Student: What is the target?

Tutor: It is the energy transducer TonB from Bacteroidales, or part of it, and the binder is a nanobody. Every structure and effect here is a model's prediction, unverified by experiment.

Student: The target sequence is: MKRTMIFLLLTLTLCTGSALAQNFGTSSDKVFTAVEQMPQFPGGDSKLMKYISENIKYPETDECVDGQVIVQFVVTKTGEVGDVKVVRHLHPMFDEEAVRVVKSLPKFIPGRMNGVPVNVWYTLPVRFHPEHNIPESLSPIDGIIIE

The starting nanobody is: QVQLVESGGGLVQAGDSLRLSCAASGRLFSAYAMGWFRQALGKEREFVAVINLIGDRTYYTDSVKGRFTISRDNAKNTVYLQMNSLKPEDTAVYYCARASSFGIPVGPFRSNYGYWGQGTQVTVSS

Modelled complex:
């Protein structure tokens, strides 16, 4: 990815945050790595976890796989989930399922920089537990949240 | 239910080192970015360092680059700040912070952090 753009955006935001937002005639192509207002799933993290737990499928495999896939994707300035990539692999079948469920996410509330909606990178862990290690009342992700 | 407790602050001389620790309670520590901020007397709280959920990406304010190292131990729900070559300008209350929500990348914006410790004082005498 564009690591140079990441450092440049962060540096300019610290010094003169509005300058980076103004210098591009093709603003729809720019993807921020840090913004003042991050994208949020409607209803917050608990609703995001609920969506994933209700839609994720534990792949059929002979192996007992317990772990997480970490995915990164763009939330666009309109809230759409853009390209999804795996940044920490677990297992090919589980990586594929994590990508599938993330691609199925509904619109987010978009991120904003200086009050303006912008495209933003979003990083999400997707946890898988084999059925024999999880109480029936919990999904692979529900065990991560307690309020 | 998320609580952050900093420790390791103290009075030291310029050039010394300190290691700050932040113990996090609650679940999901390994799902969130963690950061350190500091506040000198009479000044606004400022960003120092951040580490992503994996621990493989970090970002530092310019004045501490090369001297401070943020790290995390997800098994112990703990984030650290190793502070080397301390200067009088580093004197501040240091706050541990956890990202407000999933998805937050490494970044300096205070608004991305919704949970804070009570702070630990670091004083560097000249």
């Amino acid at each position: 990815m564009k690591r140079t753009m990441i450092f440049l955006l962060l540096t300019l935001t610290l010094c003169t945050g509005s300058a980076l937002a103004q210098n591009f005639g093709t603003s729809s192509d720019k993807v921020f790595t840090a913004v003042e207002q991050m994208p949020q799933f409607p209803g917050g993290d608990s609703k995001l976890m609920k969506y994933i737990s209700e839609n994720i499928k534990y792949p059929e495999t002979d192996e007992c796989v317990d772990g997480q896939v970490i995915v990164q994707f763009v939330v666009t300035k309109t809230g759409e989930v853009g390209d999804v990539k795996v940044v920490r692999h677990l297992h090919p079948m589980f990586d594929e399922e994590a990508v599938r469920v993330v691609k199925s996410l509904p619109k987010f509330i978009p991120g904003r920089m200086n009050g303006v909606p912008v495209n933003v990178w979003y990083t999400l862990p997707v946890r898988f537990h084999p059925e024999h290690n999880i109480p029936e009342s919990l999904s692979p992700i529900d065990g991560i949240i307690i309020e | 239910q998320v609580q952050l407790v900093e420790s390791g602050g103290g009075l030291v001389q310029a050039g010394d080192s300190l290691r700050l620790s932040c113990a996090a309670s609650g679940r999901l520590f390994s799902a969130y970015a963690m950061g350190w901020f500091r506040q000198a007397l009479g000044k606004e709280r400022e960003f120092v360092a951040v580490i992503n959920l994996i621990g493989d990406r970090t970002y530092y304010t310019d004045s501490v680059k090369g001297r401070f190292t943020i790290s995390r131990d997800n098994a112990k729900n703990t984030v650290y700040l190793q502070m080397n070559s301390l200067k009088p300008e580093d004197t501040a209350v240091y706050y541990c912070a956890r990202a407000s929500s999933f998805g937050i990348p490494v970044g300096p914006f205070r608004s991305n952090y919704g949970y804070w410790g009570q702070g630990t004082q670091v004083t560097v005498s000249s």

Where do they meet?

Tutor: The target's site includes a loop around V35 to M38, helix residues D45 and M49, and strands carrying I70, R88 and Y122 to P125. Numbering runs sequentially along each chain, without an antibody scheme. We compare each mutant with the parent sequence, the best design so far.

Student: Do the edits Y32E and N112D tend to improve or spoil binding?

Tutor: They are predicted to spoil it badly, leaving no reliable binding arrangement. In the parent, Y32 in CDR1 hydrogen bonds to target D45, and N112 in CDR3 to the backbone of target V35 and E36. Both edits put negative charge near acidic residues, so repulsion is plausible.

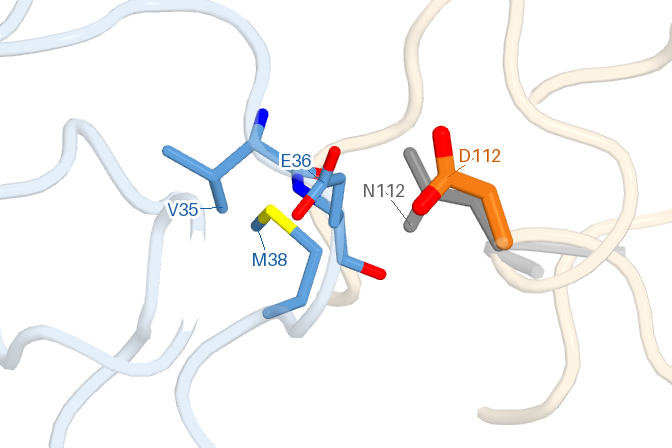
N112D is overlaid on the parent's pose near target V35, E36 and M38, with the old side chain gray, the new orange and the target's residues blue. Dashes in these pictures mark polar contacts in a single prediction; only those that persist from model to model count as bonds in the text.

Student: Would I104M with F109H hurt how the binder sticks?

Tutor: Yes, severely, in the prediction, and the model cannot place this mutant with confidence. In the parent's CDR3, I104 rests against target M38, while F109 covers target A34, V35, E36 and M113. Smaller, more polar histidine may suit that patch poorly, though methionine could share the blame.

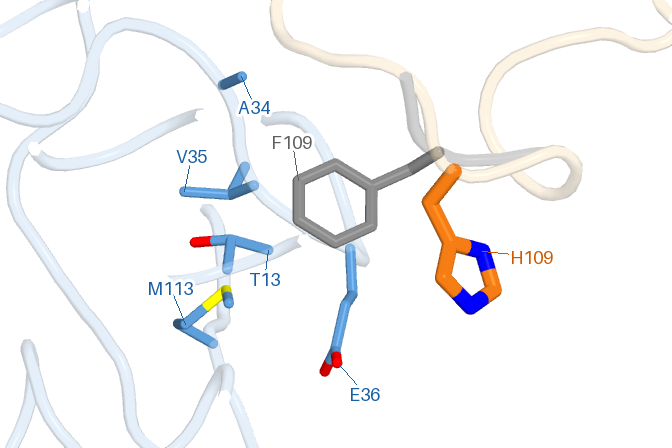
F109H is overlaid on the parent's pose near target A34, V35, E36 and M113.

Student: Do S30Y and P105N leave binding unchanged?

Tutor: No, predicted binding rises greatly, and this becomes the parent sequence. In CDR1, S30 has no lasting partner, whereas Y30 reaches target Q68. In CDR3, P105 lies against target T33 and M38, but N105 only grazes target Q72 and T123. The added tyrosine contact or a loop freed from proline's rigidity could each help.

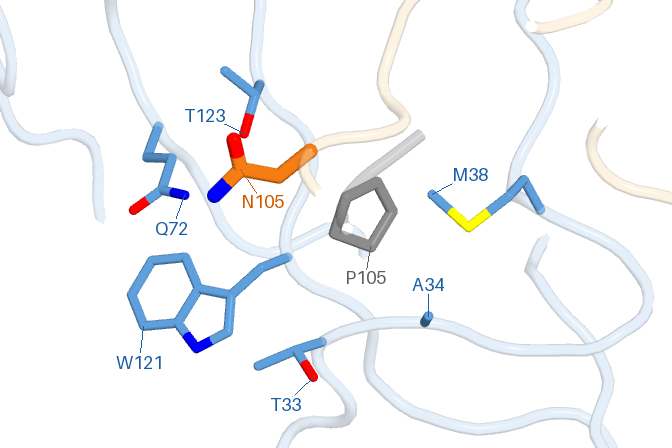
P105N is shown with target T33, M38, Q72 and T123.

Student: How would L53G and G103S change engagement with the target?

Tutor: They are expected to weaken it sharply. Glycine removes the CDR2 side chain that meets target I70 and P125. In CDR3, G103 makes a backbone-to-backbone hydrogen bond with target T123, while S103 instead leans on target Y122. The binder repositions, and its I104 moves from target M38 to T123. Either the lost hydrophobic contact or the broken pairing could be responsible.

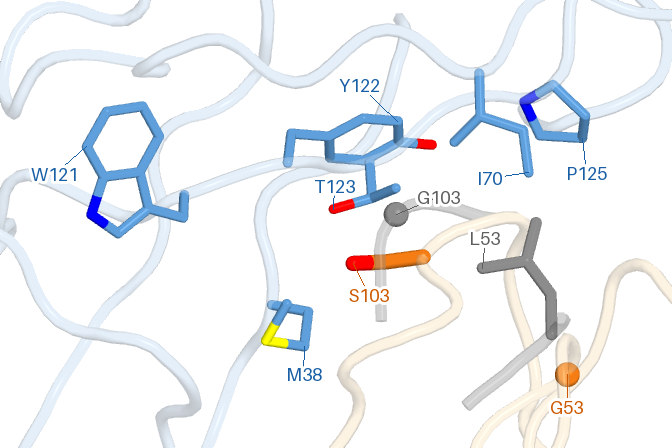
G103S and L53G are shown with target I70, Y122, T123 and P125.

Student: Is the interaction likely to be reinforced by I54D and F109W?

Tutor: No, it is predicted to be heavily undermined. I54 in CDR2 lies against target I70 and R88. Aspartate keeps the I70 contact and forms a salt bridge with R88, but the binder's L53 loses I70. W109 retains phenylalanine's partners. Perhaps placing a charge beside a hydrophobic surface costs more than the bridge repays, although tryptophan's bulk may also matter.

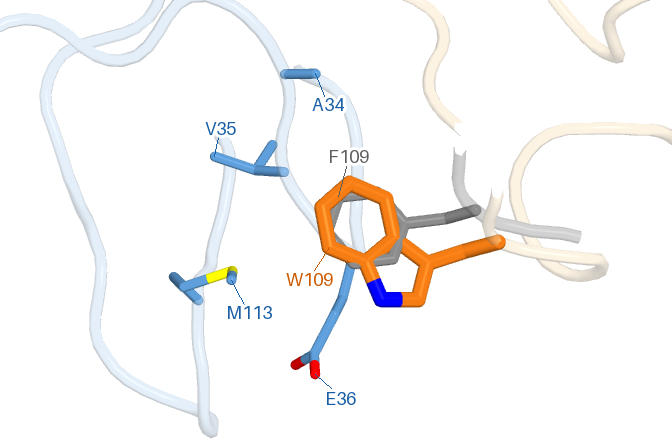
F109W is shown with target A34, V35, E36 and M113.

Student: Is the mutant with I104L and V106L worth pursuing?

Tutor: Yes, it is predicted to bind better and becomes the parent sequence. Both edits keep CDR3 hydrophobic. L104 meets target M38 as isoleucine does, and position 106 still only brushes target T33 and A34. The binder's R27 even loses its salt bridge to target D142, so the contacts do not explain the gain.

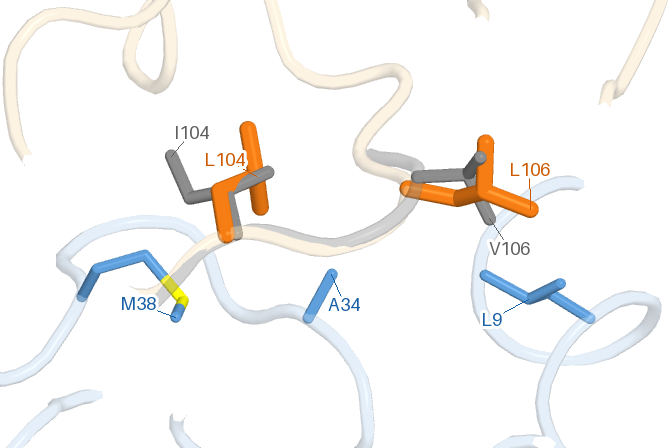
I104L and V106L are shown near target L9, A34 and M38, with the old binder overlaid on the new pose.

Student: Do R57Y and G103K tend to help or harm binding?

Tutor: The model predicts great harm and finds no dependable docking. The parent's R57 in CDR2 only skims target T16, while G103 pairs with the backbone of target T123. Since mutants with serine and lysine both fare poorly, position 103 may have no room for a side chain, though neither is tested alone.

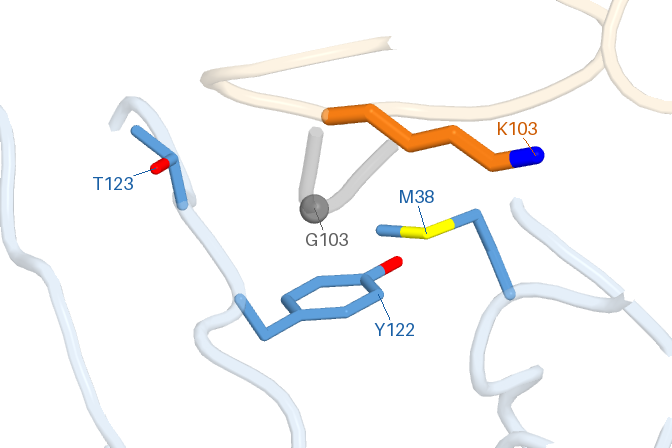
G103K is shown with target M38, Y122 and T123.

Student: Would Y30S and L106V hurt the binder's hold?

Tutor: No, they are predicted to help, and these two reversions give the new parent sequence. Y30, by now against target P125, becomes a serine with no regular partner. Position 106 stays marginal beside target T33 and A34. The binder shifts and its R27 regains the bridge to target D142, which may contribute. Neither the tyrosine nor L106 is needed to keep the earlier gains.

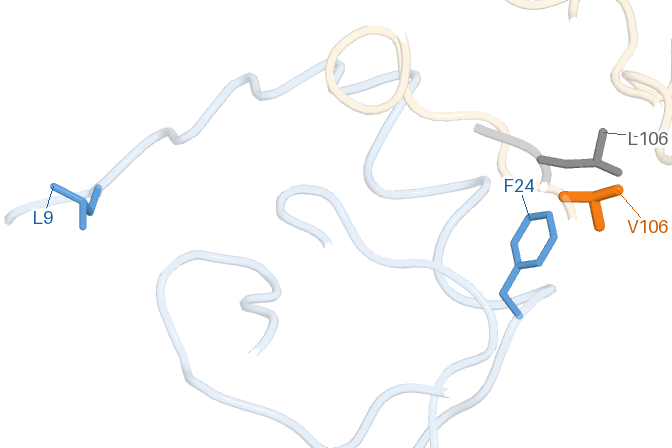
L106V is shown with target L9 and F24.

Student: Do L28S and F109L leave binding as it is?

Tutor: No, predicted binding goes down. L28 in CDR1 sits against target M49 and D142, whereas serine just grazes target G143. L109 keeps target V35 and E36 but loses M113. Both edits shrink a hydrophobic side chain, probably leaving less surface buried.

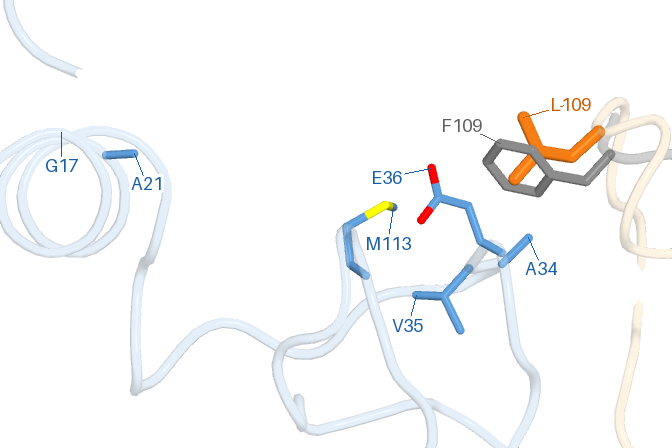
F109L is shown with target A34, V35, E36 and M113.

Student: What would I54S and N112H do to engagement?

Tutor: They are expected to weaken it greatly, with no trustworthy arrangement emerging. Serine is probably too small and polar to replace I54 against target I70 and R88. Histidine may not reproduce the hydrogen bond from the N112 amide to the backbone of target V35.

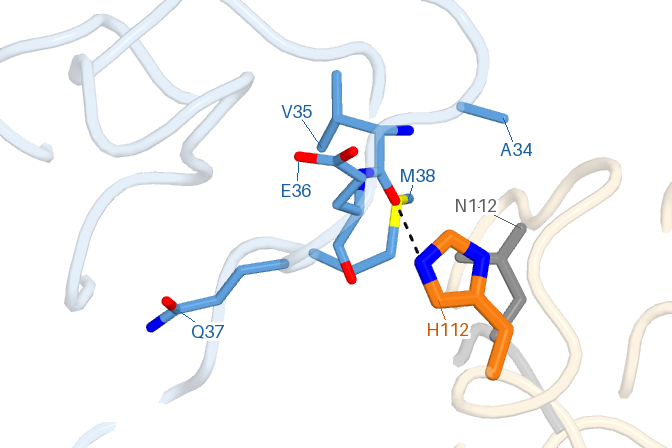
N112H is shown with target V35, E36, Q37 and M38.

Student: Are S100R and S111R likely to reinforce the interaction?

Tutor: No, the prediction leaves it about the same, so the parent sequence stays. In CDR3, position 100 only brushes target D45 with either side chain. R111 gives up serine's hydrogen bond to the backbone of target E36 and merely skims E36 and Q37. The binder's R27 also loses its bridge. Neither new arginine forms a salt bridge, despite the acids nearby.

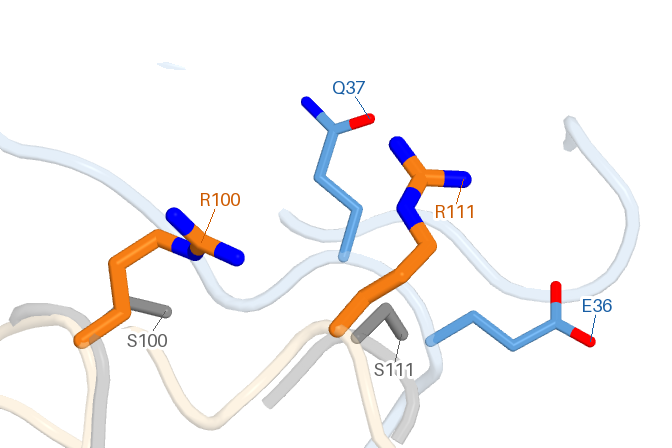
S111R and S100R are shown with target E36 and Q37.

Student: Is F102Y with N112E worth pursuing for binding?

Tutor: No, it is predicted to bind far worse, and its placement is uncertain. The parent's F102 in CDR3 nestles among target D45, M49, Y122 and L124, and its backbone hydrogen bonds to D45. A hydroxyl may fit badly there. Glutamate, meanwhile, cannot donate asparagine's hydrogen bond to target V35.

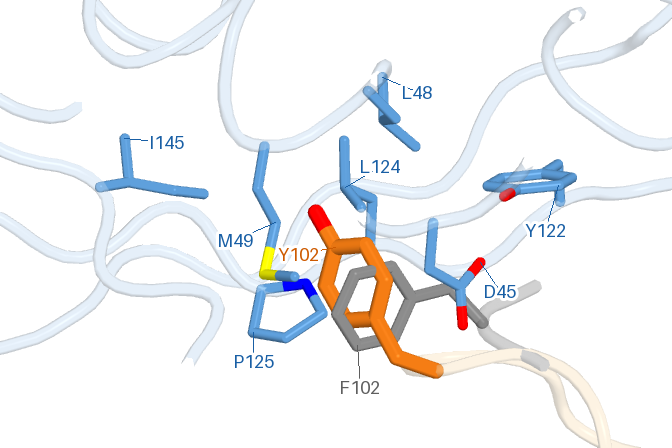
F102Y is overlaid on the parent's pose among target D45, M49, Y122 and L124.

Student: Do L28I and L53N tend to improve or spoil binding?

Tutor: They tend to spoil it in the model. I28 keeps target M49 but loses D142. N53 gives up target I70 and scarcely reaches P125, and the binder's F102 loses target Y122. As with glycine, position 53 seems to miss leucine's hydrophobic bulk, though the edit at 28 may contribute.

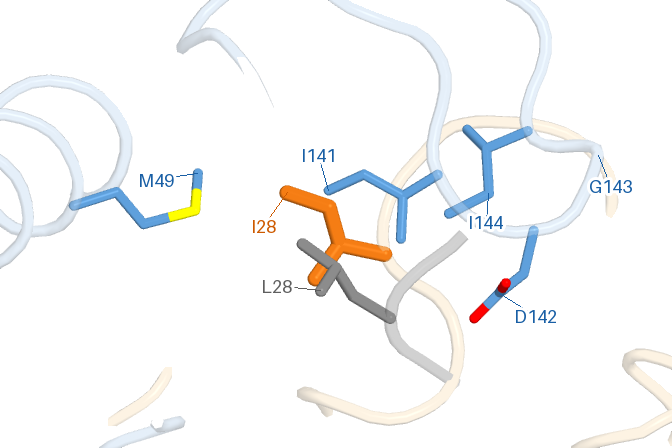
L28I is shown with target M49, D142 and I144.

Student: Would G107S and F109L hurt binding?

Tutor: Yes, they are predicted to hurt. CDR3 position 107 only grazes target A34 either way, while L109 keeps just V35 of its target partners. The binder's S101 and N112 gain hydrogen bonds to target Q40 and E36, but its R27 loses D142 and its L28 loses M49. Both F109L mutants lose target M113, suggesting the ring supplies useful reach.

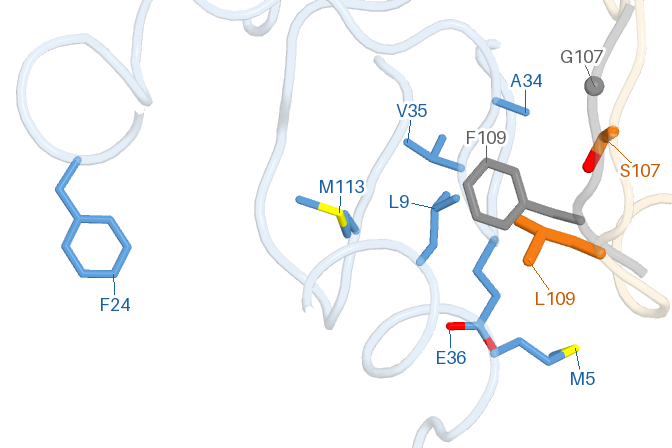
F109L and G107S are shown with target A34, V35, E36 and M113.

Student: Is binding unchanged by L28R and F102K?

Tutor: No, predicted binding falls steeply. R28 loses target M49 and D142. K102 keeps the backbone bond to target D45 and the M49 contact, but loses Y122 and L124. The binder shifts, and its R27 bridge breaks. Charged side chains seem poor substitutes on this largely hydrophobic patch.

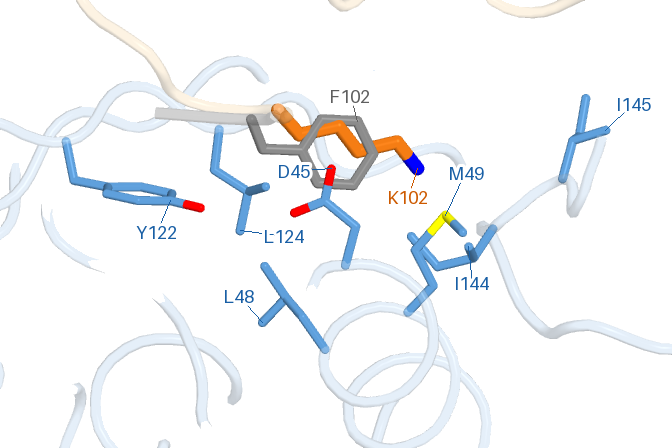
F102K is shown with target D45, M49, Y122 and L124.

Student: Which design comes out best?

Tutor: The one that keeps only I104L and P105N, predicted to bind far better than the start, with a confidently modelled interface: QVQLVESGGGLVQAGDSLRLSCAASGRLFSAYAMGWFRQALGKEREFVAVINLIGDRTYYTDSVKGRFTISRDNAKNTVYLQMNSLKPEDTAVYYCARASSFGLNVGPFRSNYGYWGQGTQVTVSS

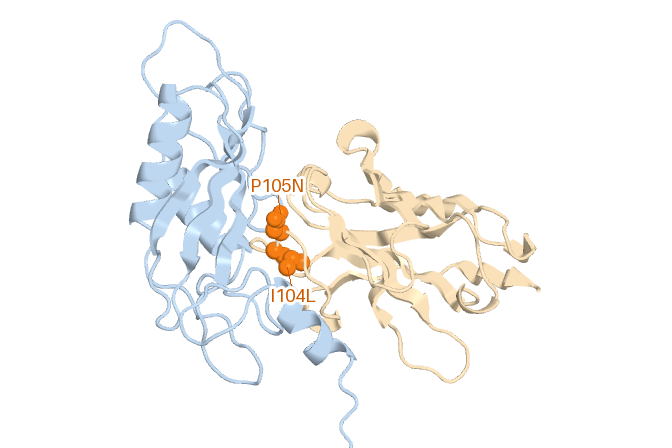
The final complex shows the target in pale blue and the binder in pale orange, with side chains that differ from the start as orange spheres.

Student: So what does this target want from a binder?

Tutor: The predictions favor phenylalanine at 102 against target M49, Y122 and L124, and at 109 against V35, E36 and M113. They favor hydrophobic L28 on target M49, L53 and I54 on I70, and L104 on M38, with asparagine at 105. They keep G103 for backbone pairing with target T123, N112 for its bond to V35, and Y32 for its bond to D45. Positions 100 and 111 appear more tolerant.

Because the edits come in pairs, individual effects remain inferences. Still, the predictions argue against shrinking or charging the hydrophobic contacts, adding a side chain at 103, or placing acids at 32 and 112.